Antibody recognition of a DUF2007 domain-containing protein

The surface covered by this antibody Fv comprised a long loop, neighbouring helices and a patch of strands on a DUF2007 domain-containing protein from Methanomicrobiaceae. Nothing was measured experimentally: all structures and binding effects were computational predictions.

Target sequence: MVIRVHEQKDLIEKVKLVFSNYTDLDIVMGELASLGFLRTGGNPDILALENTELELYIHINIDNNEKILNYEVLTFDDIKKSLE

Starting antibody, numbered sequentially along each chain: VH: EVKLHQSGAELVNPGASVKISCKAPGYLFKISATEWVKQRPGHGLEWIGEISPFFRTINYNEKFKDKATFTADTSSNTAYMQLSSLTSDDSAVYYCAKHSPVYWGQGTTVTVSS VL: DIELTQSPSSMYASLGERVTITCKASQDIRHNVNWFQQKPGKSPKTLIYHSNVLFDGVPSRFSGSGSGQDYSLIISSLEFEDMGIYYCLQDRSLPYTFGGGTKLELK

The predicted pose of the binder on its target:
């Protein structure tokens, strides 16, 4: 429990660094893939990724030119509450 | 380990319909898309489409838009694909998968009698 | 639709050999390629996602490389259990499309 909570927090910080260090969507997607994030489907304006082991979810909003507009990191608990 | 369970094999008459299920219990898979894939000898693997209950989106491969219909029951973590107006060309193994597709079900064999 | 061309369509290799299977896309897919292994009568098994990220539980002898339109799956030292058919899939653009497959047989 405690070790996994610290691993989750560490992964959130790594995700923030990826978006802080890179603006190119393809580079960002490669960095997130290396952190264990898998695409969960998507639409033209929103990309979604999931790290099942550490129970994290990422939304990436993009424009028509695949420019990153913003992102959000959510826990599975955050998602569970929003789906109730 | 993620396990997707598909419904059993189907032997059906031409012109009938079948509905294949894909269950992924115990996970938040309702936020991920369920992908559907067709496999027949000589035609390789073909992506049929996907359903994402969270985003409320369904994307069909144009080749299958008049053949396949996707639904999902989020309370049971089960996705469904219905195939209509069956012909011998529809005889295949059908897979469900999650994440573009990365986690695969065991496959469902559909045989349309001649 | 993005067409994927796998090469070779089939091959024989000896235990311990380095095997390279290629997947060429009809347009730039920017690392959006996955690799699968399928054994007779079984469902596909994911090996690599996002061109070069090893899927959990897959032996480290498997690796992926490439960029743009040209991608490869590499088995550094072939083992008996690596027999089967290998497929690439692009997930850059809808509809997602598969390569035609590469049958790998041991000598």
């Amino acid at each position: 429990m405690v070790i996994r909570v610290h691993e989750q927090k560490d992964l959130i910080e790594k995700v923030k660094l990826v978006f802080s260090n890179y603006t190119d969507l393809d580079i960002v997607m490669g960095e997130l893939a290396s952190l264990g994030f898998l695409r969960t489907g998507g639409n033209p304006d929103i990309l979604a990724l999931e790290n099942t082991e550490l129970e994290l979810y990422i939304h990436i909003n993009i424009d028509n030119n695949e420019k990153i507009l913003n992102y959000e990191v959510l826990t599975f608990d955050d998602i569970k509450k929003s789906l109730e | 380990e993620v396990k997707l369970h598909q419904s059993g094999a189907e032997l059906v008459n031409p012109g009938a319909s079948v509905k294949i299920s894909c269950k992924a219990p115990g996970y938040l898979f309702k936020i991920s898309a369920t992908e559907w894939v067709k496999q027949r000898p000589g035609h390789g693997l073909e992506w049929i489409g996907e359903i994402s209950p969270f985003f409320r989106t369904i994307n069909y491969n144009e080749k299958f838009k008049d053949k396949a219909t996707f639904t999902a029951d989020t309370s049971s973590n089960t996705a469904y694909m219905q195939l209509s107006s069956l012909t011998s060309d529809d005889s295949a193994v059908y897979y469900c998968a999650k994440h573009s597709p990365v986690y695969w079900g065991q496959g469902t064999t559909v045989t349309v009698s001649s | 639709d993005i067409e994927l061309t796998q090469s070779p369509s089939s091959m024989y290799a000896s235990l311990g050999e380095r095997v390279t299977i290629t997947c060429k896309a009809s347009q730039d897919i920017r690392h959006n390629v996955n690799w699968f292994q399928q054994k007779p009568g079984k469902s596909p098994k994911t090996l690599i996602y996002h061109s070069n990220v090893l899927f959990d539980g897959v032996p480290s002898r498997f690796s992926g490389s490439g960029s743009g339109q040209d991608y490869s799956l590499i088995i550094s030292s072939l083992e008996f259990e690596d027999m089967g058919i290998y497929y690439c899939l692009q997930d850059r653009s809808l509809p997602y499309t598969f390569g035609g497959g590469t049958k790998l047989e041991l000598k």

1. The first candidate had tyrosine in place of both heavy-chain Ile31 and His99, and asparagine in place of light-chain Arg92. Predicted binding was greatly diminished. Ile31 had rested against target Tyr57 and Ile79, His99 against target Leu38 and Glu50, and Arg92 had formed a salt bridge with target Glu66. The variant could not be placed reliably, so crowding by the larger rings remained conjecture.

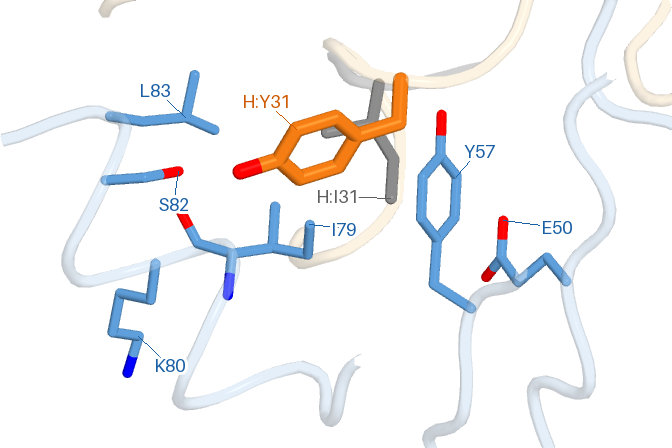
Tyrosine (orange) in place of heavy-chain Ile31 (gray), overlaid on the starting pose, with target residues including Tyr57 and Ile79 (blue). Each close-up shows one of several predicted models, with close polar atoms joined by dashes; the description keeps to bonds found in a majority of the models.

2. Arginine in place of heavy-chain Lys30, histidine in place of heavy-chain Ala33 and glycine in place of light-chain Asp91 probably improved binding, as modelled. Arg30 reached target Leu83, whereas lysine had lacked a steady partner. His33 kept the backbone hydrogen bond to target Thr40, added another, and lay against Thr40 and Gly41. Gly91 lost a backbone bond to target Arg39. The gains may have outweighed that loss, and all three changes entered the working design.

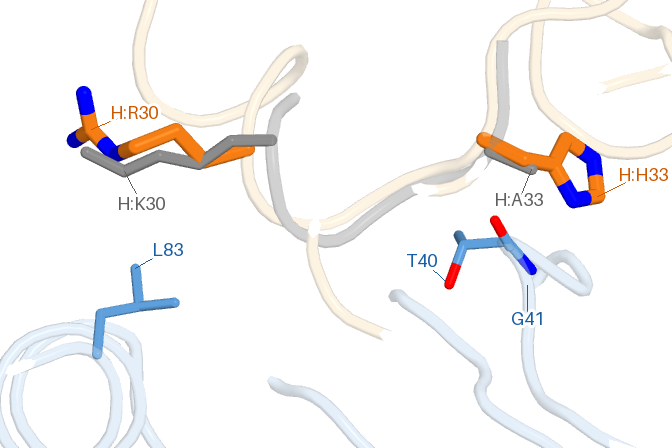
Histidine in place of heavy-chain Ala33 and arginine in place of heavy-chain Lys30, with target Thr40, Gly41 and Leu83.

3. Lysine in place of heavy-chain Leu28, threonine in place of heavy-chain Phe55 and glutamine in place of light-chain Gly91 made a poorer predicted binder than the working design. In a shifted pose, Lys28 paired with target Glu53 and Gln91 bonded to target Arg39, but Thr55 abandoned the ring's contacts with target Gly42, Ile46 and Ala48. New polar contacts apparently did not repay the lost packing.

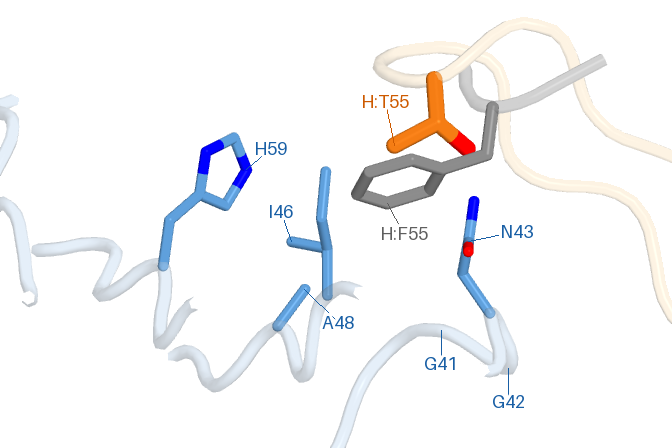
Threonine in place of heavy-chain Phe55, with target Gly42, Ile46 and Ala48.

4. Arginine, glycine and aspartate were examined in place of heavy-chain Ser32, Phe55 and His99, respectively. Predicted binding fell sharply. Ser32 had touched target Thr40, Phe55 had covered target Ile46, and His99 had hydrogen-bonded to target Glu50. Aspartate might have repelled that glutamate, but no dependable structure emerged to separate the causes.

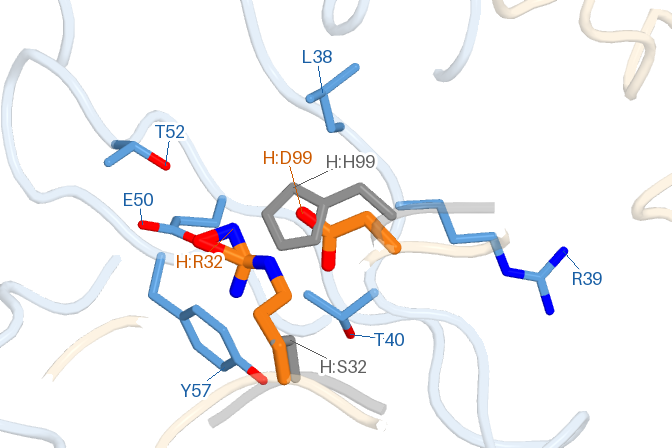
Aspartate in place of heavy-chain His99 and arginine in place of heavy-chain Ser32, with target Thr40 and Glu50.

5. With asparagine in place of heavy-chain Tyr103, the modelled antibody probably bound worse than the working design. The ring had leaned on target Leu38, which asparagine scarcely reached, suggesting that this leucine needed broad nonpolar cover.

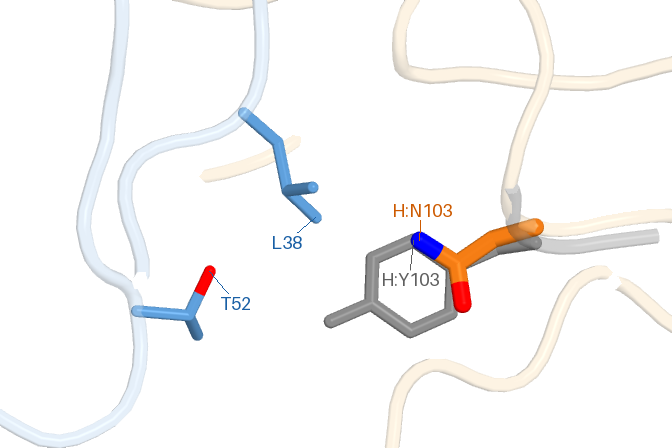
Asparagine in place of heavy-chain Tyr103, with target Leu38 and Thr52.

6. Isoleucine in place of heavy-chain Phe55, methionine in place of heavy-chain Tyr103 and proline in place of light-chain Arg92 made a much poorer predicted binder. The changes removed rings lying on target Ile46 and Leu38, and a charge paired with target Glu66. The new arrangement was too uncertain to apportion blame.

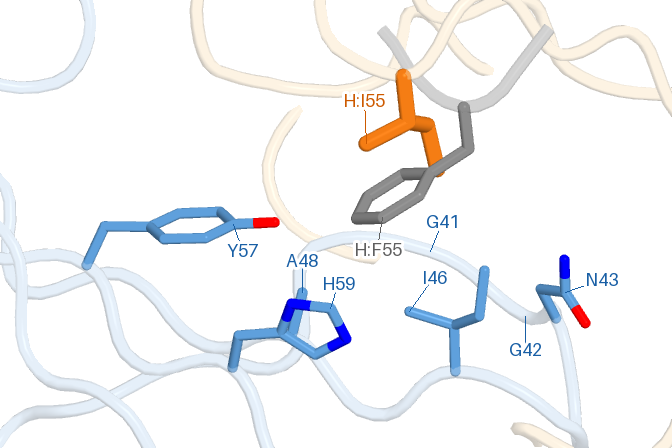
Isoleucine in place of heavy-chain Phe55, with target Gly42, Ile46 and Ala48.

7. Glycine was examined in place of heavy-chain Ser32, and it diminished computed binding. Serine had fitted against target Thr40, which glycine only grazed. Lost contact, perhaps with greater loop flexibility, was the likely cost.

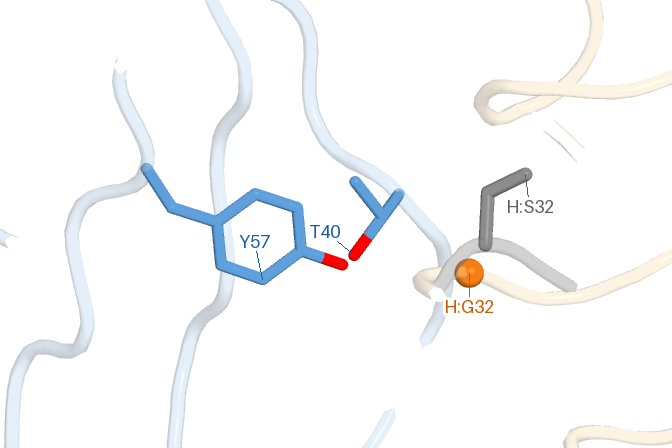
Glycine in place of heavy-chain Ser32, with target Thr40 and Tyr57.

8. With isoleucine in place of heavy-chain Thr57, the candidate was expected to bind worse. Threonine had merely brushed target Gly42 and Asn43, whereas isoleucine engaged target Ile46. However, heavy-chain Phe54 and Phe55 lost contact with target His59 and Gly42, respectively, and heavy-chain Ser100 lost its bond to the backbone of target Arg39. The local gain seemingly unsettled other contacts.

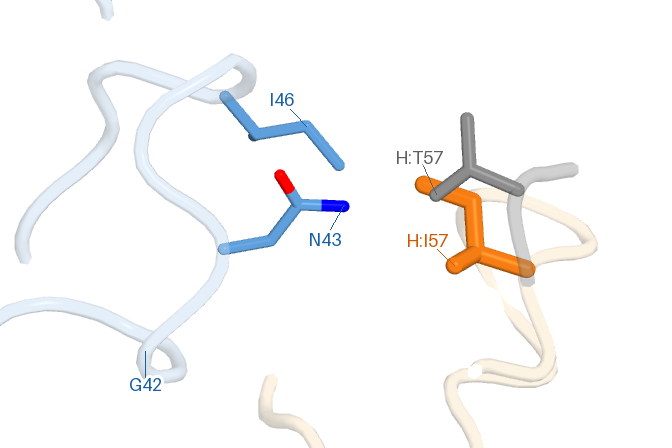
Isoleucine in place of heavy-chain Thr57, with target Gly42, Asn43 and Ile46.

9. Methionine in place of heavy-chain Tyr27, threonine in place of heavy-chain His33 and asparagine in place of light-chain Arg30 made a roughly equivalent predicted binder. Met27 kept target Phe76 and added Lys80 and Leu83. Thr33 retained the hydrogen bonds to target Thr40 without histidine's packing, and Asn30 exchanged salt bridges with target Asp26 and Glu66 for a hydrogen bond to Asp26. Gains and losses may have cancelled, and the working design stood.

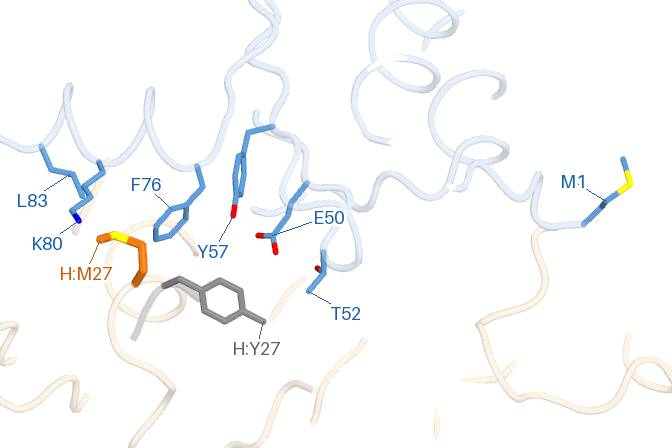
Methionine in place of heavy-chain Tyr27, with target Phe76, Lys80 and Leu83.

10. Serine was examined in place of heavy-chain Ile31. Predicted binding was diminished. Serine still touched target Tyr57 and gained a hydrogen bond to target Glu50, but contact with target Ile79 disappeared, as did some light-chain packing. An aliphatic side chain appeared better suited to this hydrophobic patch.

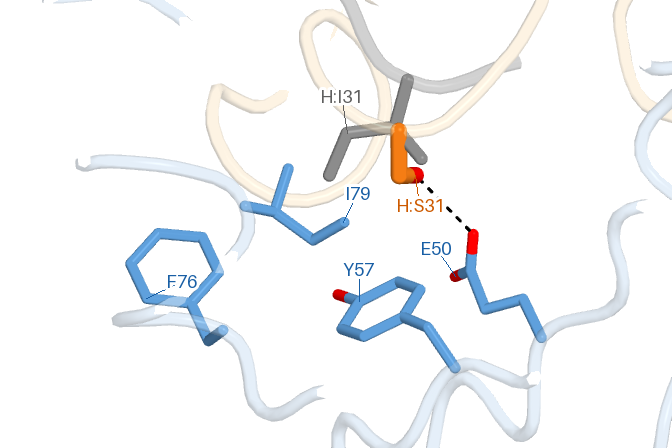
Serine in place of heavy-chain Ile31, with target Glu50, Tyr57 and Ile79.

11. With asparagine in place of heavy-chain His99, the candidate was expected to bind better. Asparagine gave up target Thr40 but preserved the contact with target Leu38 and the bond to target Glu50. It also bonded to the backbone of target Arg39, as heavy-chain Ser100 ceased to, while heavy-chain Lys98 gained a salt bridge to target Glu50. A compact, neutral amide plausibly suited this polar site, and the change was carried forward.

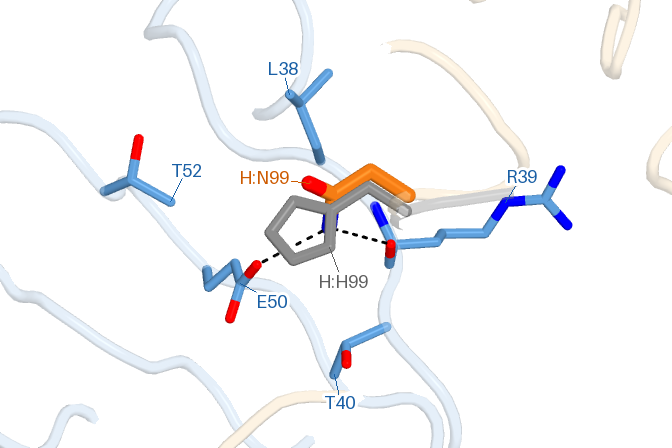
Asparagine in place of heavy-chain His99, with target Leu38, Arg39 and Glu50.

12. Leucine, alanine and valine in place of heavy-chain Ile31, His33 and Ser100, respectively, made a better predicted binder. Leu31 kept target Ile79 and exchanged Tyr57 for Phe76. Ala33 traded histidine's contacts with target Thr40 and Gly41 for a backbone bond to Thr40, and Val100 pressed against target Arg39, which serine had hardly touched. Heavy-chain Glu50 also bonded to target Gly42, although the heavy-chain Lys98 salt bridge and some packing elsewhere disappeared. A closer fit to the target loop may have helped, though no change was isolated. All three joined the working design.

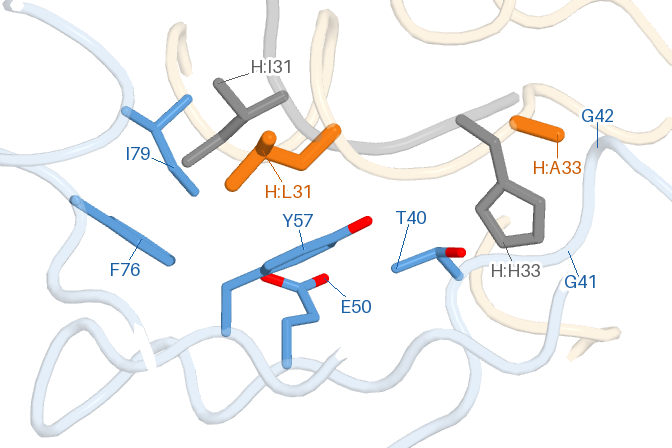
Leucine in place of heavy-chain Ile31 and alanine in place of heavy-chain His33, with target Thr40, Phe76 and Ile79.

13. Leucine, histidine and threonine were examined in place of heavy-chain Arg30, Asn99 and Val100, respectively. Predicted binding was essentially unaffected, and none was kept. Leu30, like arginine, only skimmed target Leu83, and Thr100 preserved the packing against target Arg39. His99 lost the bond to that residue's backbone but added packing against target Glu50, possibly in compensation.

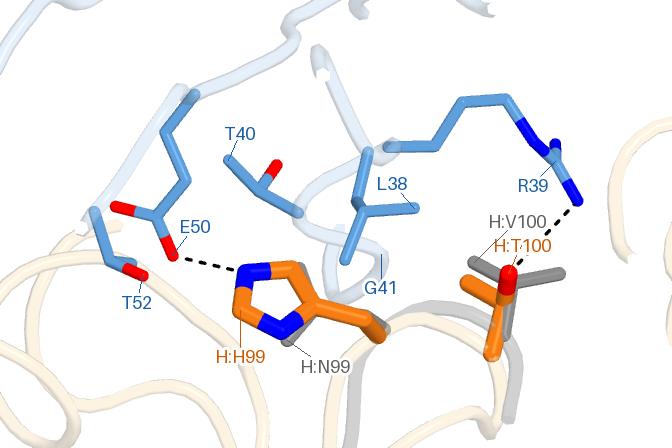
Histidine in place of heavy-chain Asn99 and threonine in place of heavy-chain Val100, with target Leu38, Arg39 and Glu50.

14. With lysine in place of both heavy-chain Tyr103 and light-chain Tyr49, and aspartate in place of light-chain Tyr96, the modelled antibody probably bound far worse. Tyr103 and Tyr49 had covered target Leu38, with Tyr49 also bonding to the backbone of target Ala33, while Tyr96 had made only glancing contacts. No trustworthy pose resulted, but placing charges beside the leucine was a plausible penalty.

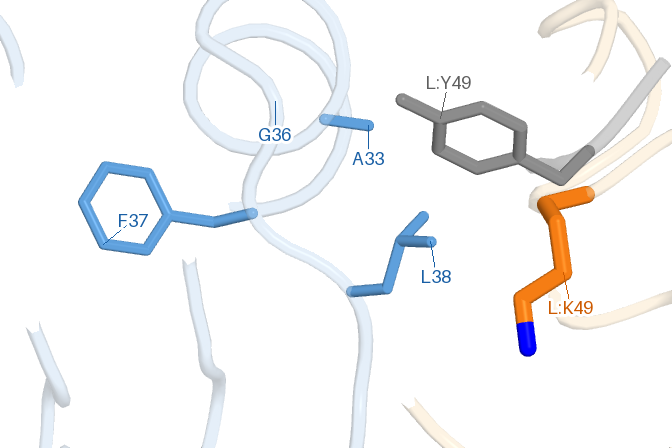
Lysine in place of light-chain Tyr49, with target Ala33 and Leu38.

15. Isoleucine in place of light-chain Val53 made a predicted binder about equivalent to the working design, and was not adopted. Both side chains lay against target Ala33 and Ser34, so the extra carbon apparently added little.

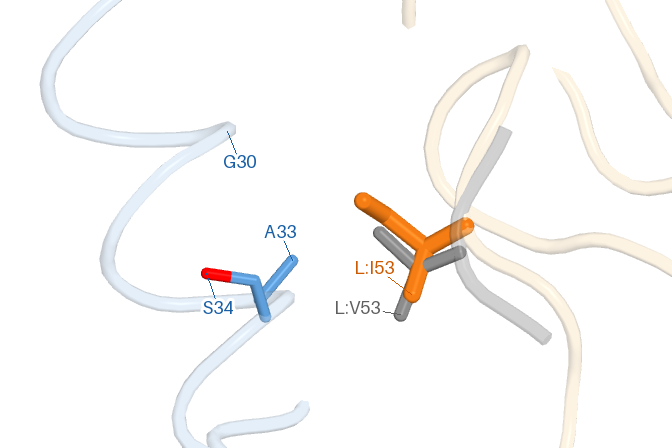
Isoleucine in place of light-chain Val53, with target Gly30, Ala33 and Ser34.

The best design overall was candidate 12, predicted to bind far better than the starting antibody, with a confidently modelled interface. It differed from the start by heavy-chain Arg30, Leu31, Asn99 and Val100, and light-chain Gly91.

Final sequence: VH: EVKLHQSGAELVNPGASVKISCKAPGYLFRLSATEWVKQRPGHGLEWIGEISPFFRTINYNEKFKDKATFTADTSSNTAYMQLSSLTSDDSAVYYCAKNVPVYWGQGTTVTVSS VL: DIELTQSPSSMYASLGERVTITCKASQDIRHNVNWFQQKPGKSPKTLIYHSNVLFDGVPSRFSGSGSGQDYSLIISSLEFEDMGIYYCLQGRSLPYTFGGGTKLELK

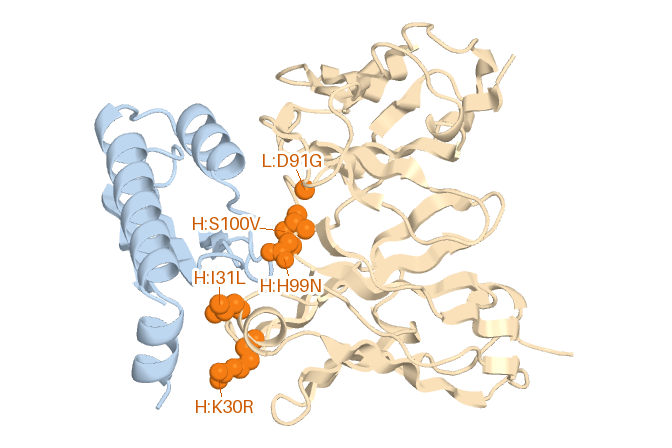
The final complex, with the target pale blue, the antibody pale orange and side chains differing from the start as orange spheres.

The predictions favored a binder that enclosed the target loop from Leu38 to Gly42. Target Leu38 was best served by nonpolar cover from heavy-chain Val102 and Tyr103 and light-chain Tyr49. Along the loop, compact heavy-chain residues fitted well: serine at 32, alanine at 33, valine or threonine at 100, and a neutral hydrogen-bonding residue at 99, where asparagine surpassed histidine in direct comparison. The flanking hydrophobic patches suited an aliphatic residue at heavy-chain 31 and, on evidence from combined changes only, phenylalanine at heavy-chain 55. Light-chain Arg30 and Arg92 complemented the acidic patch of target Asp26 and Glu66.

The predictions disfavored small polar residues at heavy-chain 31 or 103, glycine at heavy-chain 32, isoleucine at heavy-chain 57 and, less certainly, new charges around target Leu38.